# A nanobody against a Cohnella faecalis HEPN protein

The surface covered by this nanobody was mostly helical, with nonpolar patches, charged side chains and an adjoining loop. It belonged to the HEPN AbiU2-like domain-containing protein of Cohnella faecalis. Nothing was measured experimentally: all structures and binding effects were computed predictions.

Target sequence: MQAGLCGLFGDNQRECLKEFREGGMNKVTKETSQLTQYVILMQVEVIQLLEDFAVWLGFKDDKFKKVSEQTIPTISKAIRQSLLTNILISTCKLYEYPGRNTANVSLRRFLDYFKQNFDKIVQSPVHKNLTIADIEDDLEKIDELNKAITSTFNLRNKILGHIDINYIGDAGKHLADSVRSRDSLLKLINTAAVIIQKHMKPLMCGDLIYPATVASEIKVLKKSLKDYM

Starting nanobody (VHH, 123 residues): QVQLVESGGGLAQAGGSLRLSCAASGRDADPLFMAWFRQPPGKEREFVAAGSRNLDTTYYADSVKGRFTISRDNAKNTVYLQMNSLKPEDTAVYYCAANNINVGEGEEFFLYWGQGTQVTVSS

Co-folded model of the target and the binder:
Amino acid sequence: MQAGLCGLFGDNQRECLKEFREGGMNKVTKETSQLTQYVILMQVEVIQLLEDFAVWLGFKDDKFKKVSEQTIPTISKAIRQSLLTNILISTCKLYEYPGRNTANVSLRRFLDYFKQNFDKIVQSPVHKNLTIADIEDDLEKIDELNKAITSTFNLRNKILGHIDINYIGDAGKHLADSVRSRDSLLKLINTAAVIIQKHMKPLMCGDLIYPATVASEIKVLKKSLKDYM
Amino acid sequence: QVQLVESGGGLAQAGGSLRLSCAASGRDADPLFMAWFRQPPGKEREFVAAGSRNLDTTYYADSVKGRFTISRDNAKNTVYLQMNSLKPEDTAVYYCAANNINVGEGEEFFLYWGQGTQVTVSS
């Protein structure tokens, strides 16, 4: 099957080996392995989401838009619309409630699994410092975002669900560009990153890595476009 | 739910130093990423410096590199901006900002903002 958890995460391998030698026969449980797979899958999704969101915010910035709409209006619009589509799909997957027909790994599915199997999972040295209160705090953060989650699901459905002559797309486009949509997405993405970072950190011994260059790249692009004008 | 309070602003002479503080409080008052912005008189707000919780990732605006240093005291949930070799161009309202994701320099990426503290550098 899979190698041990240490083999999946590189530098944590030494800590896992040390625990095996010092602790004797206590091995990674099925429940701990499944939880780690949830974290890995959500980490991959969140890293891409953070990048897409950073680029989308850069292209939505009014100062950038002023320049880009005079120089590369079609490209700028296409990028903003494509990124918003990806952002909505990924954010909705992370915040999807578990159901009988969904296979998506969401924050709620991950946290419910952790809570249900808490006693088995915290036997692992990697998770031993986490408490039920930590899990319940994460669930409460999600519950507090219910309005932002609902608004985001509705926006996804309006943008992605219609190839219908009765649907007039200008209303959906304006809603997608509104400050409220940006603020709702920022809250949801920020909260997902916090929750995943909390559970990723014991496994990977570091902070969630976010490409730090997007803001500087947007500045370079803006300057280049201004110079071309 | 994070509240940010800046302090340490005031008047300095050119070539002098000031140290700004920003204390975070409230629920989740251990932000993963904190930043300083400033708004010079009659100009738009601009990025100054930012750092991750452990300062393993830091960013500085070109205009302040080598003169300003960001540091953190995580036990107090406080970020500092040490401003050395001050110039009259550093005169601005300085704002603390925070987010729980590491997002770089763009002000639109920051969810939480302080009220600002005035720094004035005379020639």
């Amino acid at each position: 099957m899979q190698a041990g958890l240490c083999g999946l995460f590189g530098d944590n391998q030494r800590e896992c080996l040390k625990e095996f030698r010092e602790g004797g026969m206590n091995k990674v449980t099925k429940e701990t392995s499944q939880l780690t797979q949830y974290v890995i899958l959500m980490q991959v999704e969140v890293i891409q989401l953070l990048e897409d969101f950073a680029v989308w915010l850069g292209f939505k910035d009014d100062k950038f838009k002023k320049v880009s709409e005079q120089t590369i209006p079609t490209i700028s619009k296409a990028i903003r619309q494509s990124l918003l589509t990806n952002i909505l799909i990924s954010t909705c997957k992370l915040y999807e409630y578990p159901g009988r027909n969904t296979a998506n790994v969401s924050l709620r599915r991950f946290l419910d699994y952790f809570k249900q199997n808490f006693d088995k999972i915290v036997q692992s040295p990697v998770h031993k410092n986490l408490t039920i209160a930590d899990i319940e705090d994460d669930l409460e953060k999600i519950d507090e975002l219910n309005k932002a989650i609902t608004s985001t699901f509705n926006l996804r459905n309006k943008i992605l669900g219609h190839i219908d002559i009765n649907y007039i797309g200008d209303a959906g486009k304006h809603l997608a560009d509104s400050v409220r949509s940006r603020d709702s997405l920022l809250k949801l993405i920020n909260t997902a990153a916090v929750i995943i970072q909390k559970h990723m950190k014991p496994l990977m011994c570091g902070d969630l890595i976010y490409p730090a260059t997007v803001a500087s790249e947007i500045k370079v692009l803006k300057k280049s476009l201004k110079d071309y004008m | 739910q994070v509240q940010l309070v800046e302090s340490g602003g005031g008047l300095a002479q050119a070539g002098g130093s000031l140290r700004l503080s920003c204390a975070a409080s409230g629920r989740d008052a251990d932000p993963l990423f904190m930043a300083w912005f400033r708004q010079p008189p009659g100009k738009e707000r601009e990025f100054v410096a930012a750092g991750s919780r452990n300062l393993d990732t830091t960013y500085y605006a070109d205009s302040v590199k080598g003169r300003f240093t960001i540091s953190r005291d995580n036990a107090k949930n406080t970020v500092y901006l040490q401003m050395n070799s001050l110039k009259p161009e550093d005169t601005a309202v300085y704002y603390c900002a925070a987010n729980n994701i590491n997002v770089g320099e763009g002000e639109e990426f920051f969810l939480y903002w302080g009220q600002g503290t005035q720094v004035t550098v005379s020639s």

Residues were numbered sequentially along each chain, not by an antibody scheme. In the starting model, the binder's CDR1 met a charged stretch from target D137 to E144, and CDR2 lay near target K201 and A212. CDR3 spread over target L50, L57, L186, N190, V194 and Y210. A script chose the edits, and each variant was built on and compared with the best design so far, called the working design.

## The helical face and its acidic stretch

With I101Q in CDR3, the predicted association with the target deteriorated. Binder I101 had rested against target L50 and N190, whereas the variant could not be placed reliably on the target. Glutamine swaps a branched hydrocarbon for a polar amide, which probably made it a poor neighbour for the leucine. I101 was retained.

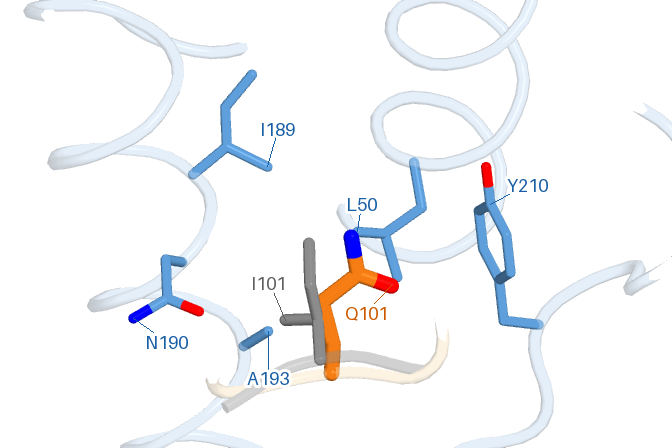
I101Q laid onto the earlier design's pose, with the old side chain gray, the new one orange, and target L50, I189, N190, A193 and Y210 blue. Each close-up shows one of several predicted models, with close polar atoms joined by dashes; the text counts only contacts that most of the models share.

By the model's reckoning, the R27V variant was a weaker binder than the working design. In CDR1, R27 had formed salt bridges with target D137, E140 and E144. The variant had no dependable binding position, plausibly because valine offers that acidic cluster neither reach nor positive charge. The arginine stayed.

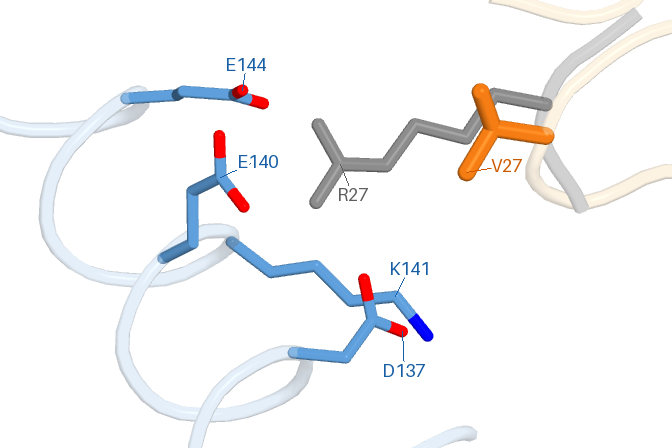
R27V laid onto the earlier design's pose, beside target D137, E140, K141 and E144.

## CDR3 across the helices and loop

F109A, in CDR3, greatly improved predicted binding. The phenylalanine had leaned on target L57, while the alanine only grazed L57 and L186. New contacts appeared elsewhere: binder V103 settled against target L50 and F53, and binder L32 against target D207. Removing the bulky ring may have let the loops seat more closely. This variant became the working design.

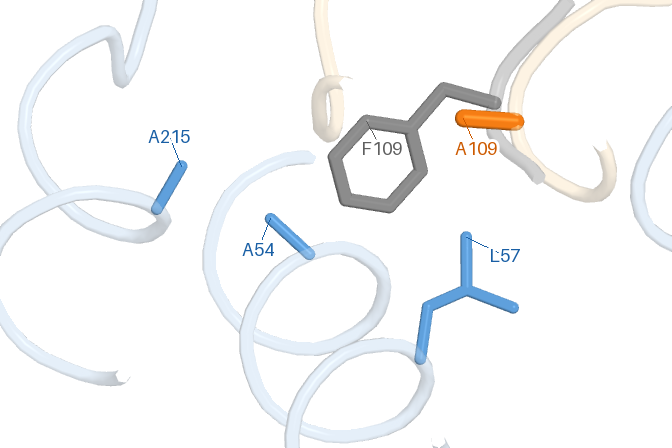
F109A with target A54, L57 and A215.

With N100Q in CDR3, the modelled association weakened. Binder N100 had hydrogen-bonded to target N190 through both backbone and side chain, and had lain against V194. Glutamine kept the backbone bond, added one to target Y210, and packed against N190 and V194. However, the side-chain bond disappeared, as did the contact of binder V103 with target L50. The extra methylene may have pushed the amide out of register. The edit was dropped.

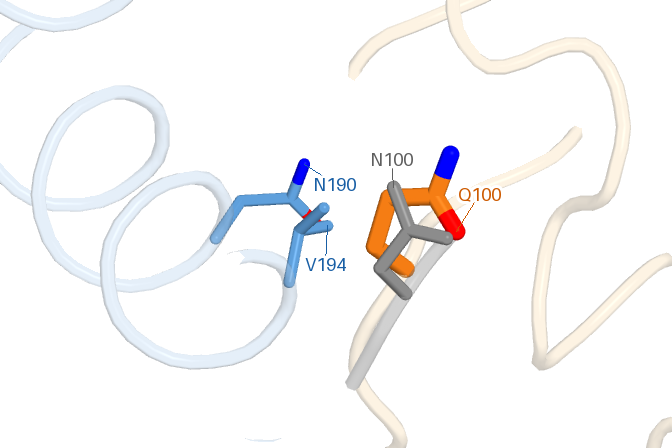
N100Q with target N190 and V194.

The model rated N102V a far weaker binder than the working design. In CDR3, N102 had sat against the ring of target Y210, but valine only brushed Y210 and P211. A flat, polar amide may suit this spot beside the loop better than a branched hydrocarbon. N102 was kept.

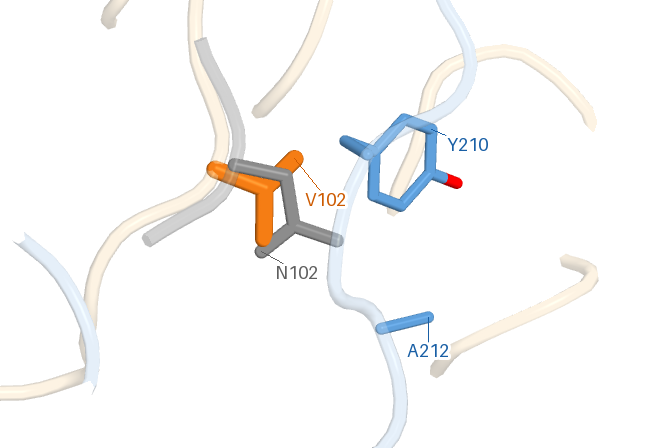
N102V with target Y210 and A212.

## CDR2 and the binder's nonpolar side chains

R53K, in CDR2, left predicted binding about steady. In the working design, binder R53 formed a salt bridge with target D207, whereas lysine kept the charge but made no lasting target contact. That bridge therefore seemed dispensable, at least with lysine in place. The working design was unchanged.

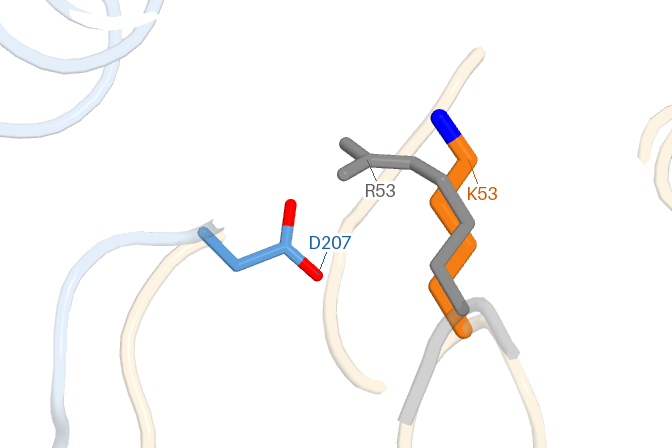
R53K with target D207.

With F110L in CDR3, the predicted association deteriorated sharply. Binder F110 had made only glancing contact with target L186, yet the leucine variant yielded no reliable complex. The contacts did not explain so large a loss, although the ring may have supported the shape of CDR3. The edit was discarded.

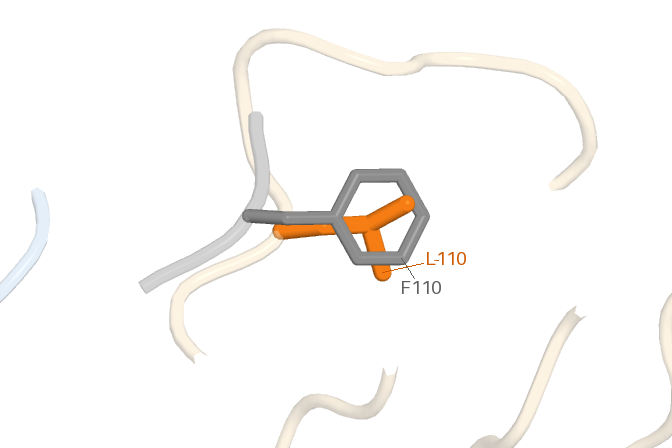
F110L, with no target residue close enough to be drawn.

The I101S variant was computed to be a much weaker binder than the working design. With F109A in place, binder I101 nestled among target L50, F53, I189 and N190; with serine, the binder's position became uncertain. Both a long and a short polar replacement had now fared worse, suggesting that this largely hydrophobic site needed nonpolar bulk. Isoleucine remained.

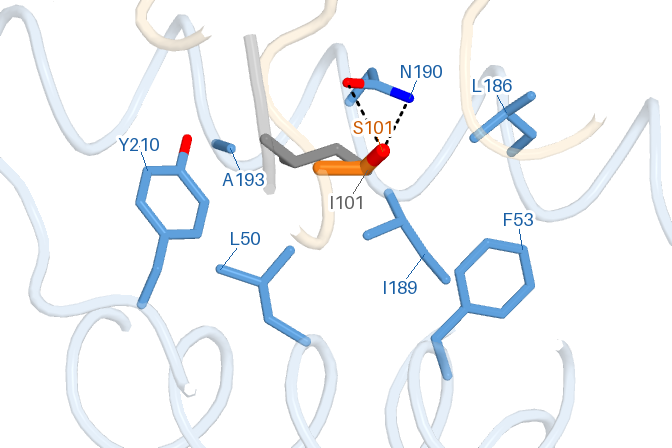
I101S with target L50, F53, L186, I189, N190, A193 and Y210.

T57W in CDR2, together with F110L in CDR3, greatly reduced predicted binding. Binder T57 had lacked a persistent target contact, F110 had only skimmed target L186, and the variant could not be positioned with confidence. Because F110L alone had already caused a large loss, little could be learned about the tryptophan except that it brought no rescue. Neither edit was kept.

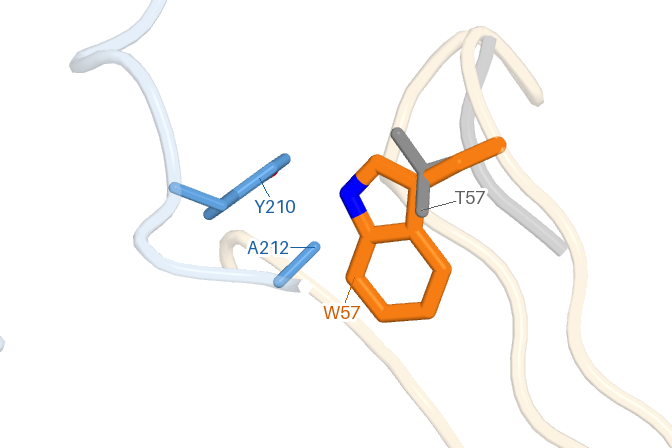
T57W laid onto the earlier design's pose, near target Y210 and A212.

With L32I in CDR1 and V103T in CDR3, the modelled association fell steeply. Binder L32 had packed against target D207 and Y210, while isoleucine scarcely reached Q197. Binder V103 had covered target L50, F53, A54 and L57, while threonine merely grazed Y210. Binder E108 also lost its contact with target R182. Threonine puts a hydroxyl in place of a valine methyl, a likely mismatch for that nonpolar patch, but the effects of the two edits could not be separated. Both were dropped.

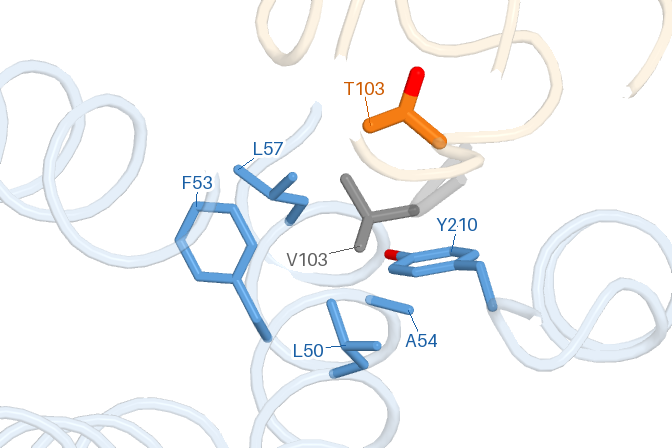
V103T with target L50, F53, A54, L57 and Y210.

## The target's N190 helix and neighbouring loop

By the model's reckoning, the N99I variant was a stronger binder than the working design. In CDR3, N99 had hydrogen-bonded to target N190, whereas isoleucine packed against both L186 and N190. Binder I101 gained a backbone hydrogen bond to N190, although binder L32 lost its packing with target D207, and binder V103 with target L50. Covering the target's L186 with hydrocarbon, along with the new backbone bond, probably outweighed those losses. N99I joined F109A in the working design.

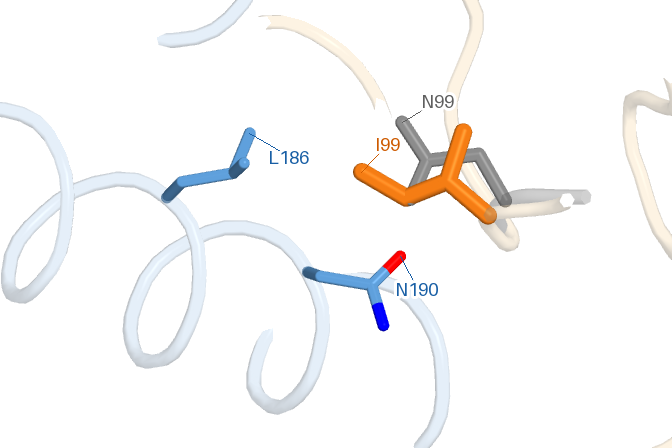
N99I with target L186 and N190.

N102L, in CDR3, made predicted binding far worse. Leucine lay against target Y210, as asparagine had, but other contacts shifted. Binder I101 left target I189 and picked up A193 and L208, binder D28 came off target V194, and binder Y59 lost a hydrogen bond to the backbone of target A212. The leucine seemed to be accommodated at the expense of the wider fit. As with valine, an aliphatic side chain did not substitute for the amide, and N102 stayed.

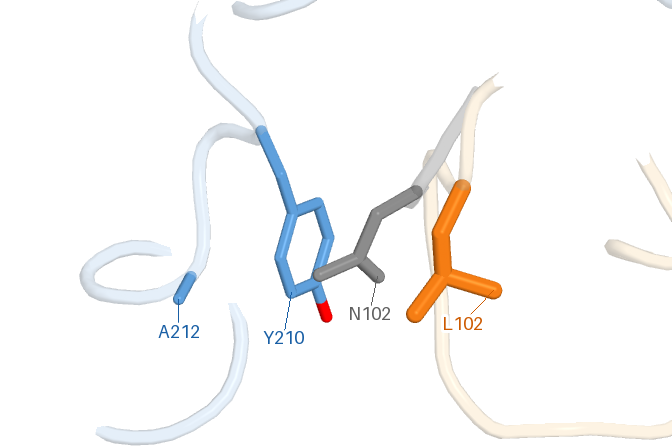
N102L with target Y210 and A212.

With R53F in CDR2, the computed association deteriorated severely. Binder R53 had paired with target D207 while lying near the like charge of K201, and the variant gave no trustworthy placement. Since lysine had been tolerated without the salt bridge, its loss was an unlikely explanation alone. More plausibly, a rigid nonpolar ring suited these charged surroundings less than a flexible, charged chain. The edit was rejected.

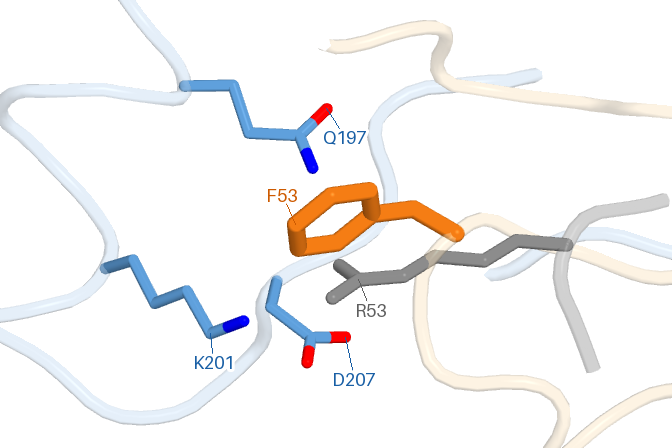
R53F with target Q197, K201 and D207.

The variant combining P31L in CDR1 with N100H in CDR3 was predicted to bind more strongly than the working design. Binder P31 had made no consistent target contact, whereas leucine lay against target K198, whose long side chain offers nonpolar surface. Histidine preserved the contacts of binder N100: backbone hydrogen bonds to target N190 and Y210, packing against N190 and V194, and the side-chain bond to N190 that glutamine had lost. The new leucine contact was a possible source of the gain, but neither edit was tested alone. Both were carried forward.

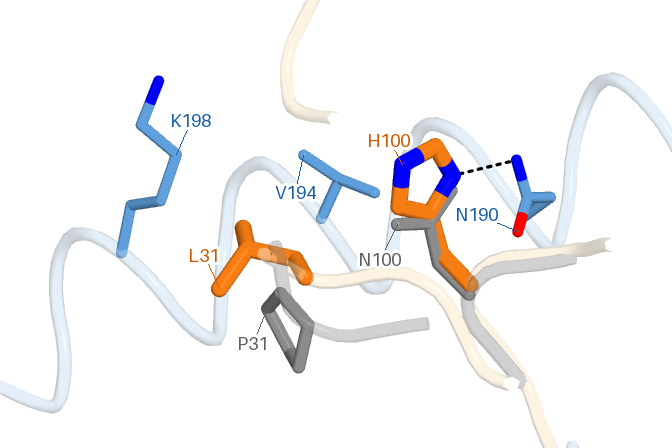
N100H and P31L with target N190, V194 and K198.

## The whole interface

The best design overall carried P31L, N99I, N100H and F109A. Its predicted binding was far better than that of the starting nanobody, and its interface was modelled with confidence.

Final sequence: QVQLVESGGGLAQAGGSLRLSCAASGRDADLLFMAWFRQPPGKEREFVAAGSRNLDTTYYADSVKGRFTISRDNAKNTVYLQMNSLKPEDTAVYYCAAIHINVGEGEEAFLYWGQGTQVTVSS

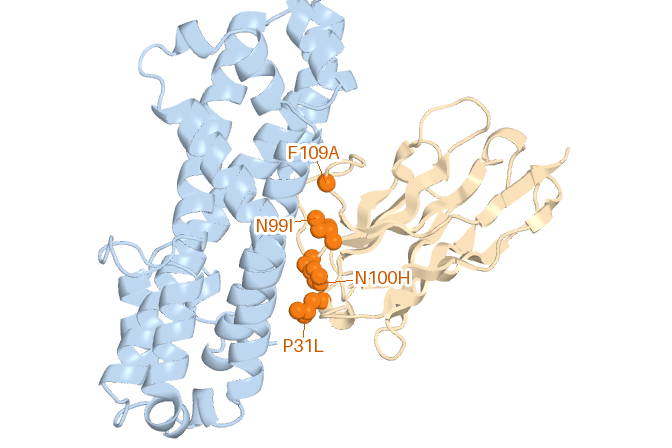
The whole final complex, with the target pale blue, the binder pale orange and the side chains that differ from the start as orange spheres.

The predictions favored a binder whose CDR3 laid nonpolar side chains along the target's helices: I99 against target L186 and N190, I101 among L50, I189, N190 and Y210, and V103 over F53, A54 and L57. Between these, they favored polar residues of the right shape, with asparagine or histidine at binder position 100 bonding to target N190, and asparagine at 102 against target Y210. A small side chain was preferred at binder position 109, but phenylalanine over leucine at 110.

Around that core, the predictions favored binder R27 facing the target's acidic cluster, arginine or lysine at 53, and possibly leucine at 31. Binder D28 paired with target K141 and K198, binder E105 paired with target K219, and binder L111 rested on target L186, K187 and N190, although no variant tested these positions. The changes to avoid, by these predictions, were polar residues at 101, aliphatic ones at 102, glutamine at 100, valine at 27, phenylalanine at 53, leucine at 110, and L32I combined with V103T.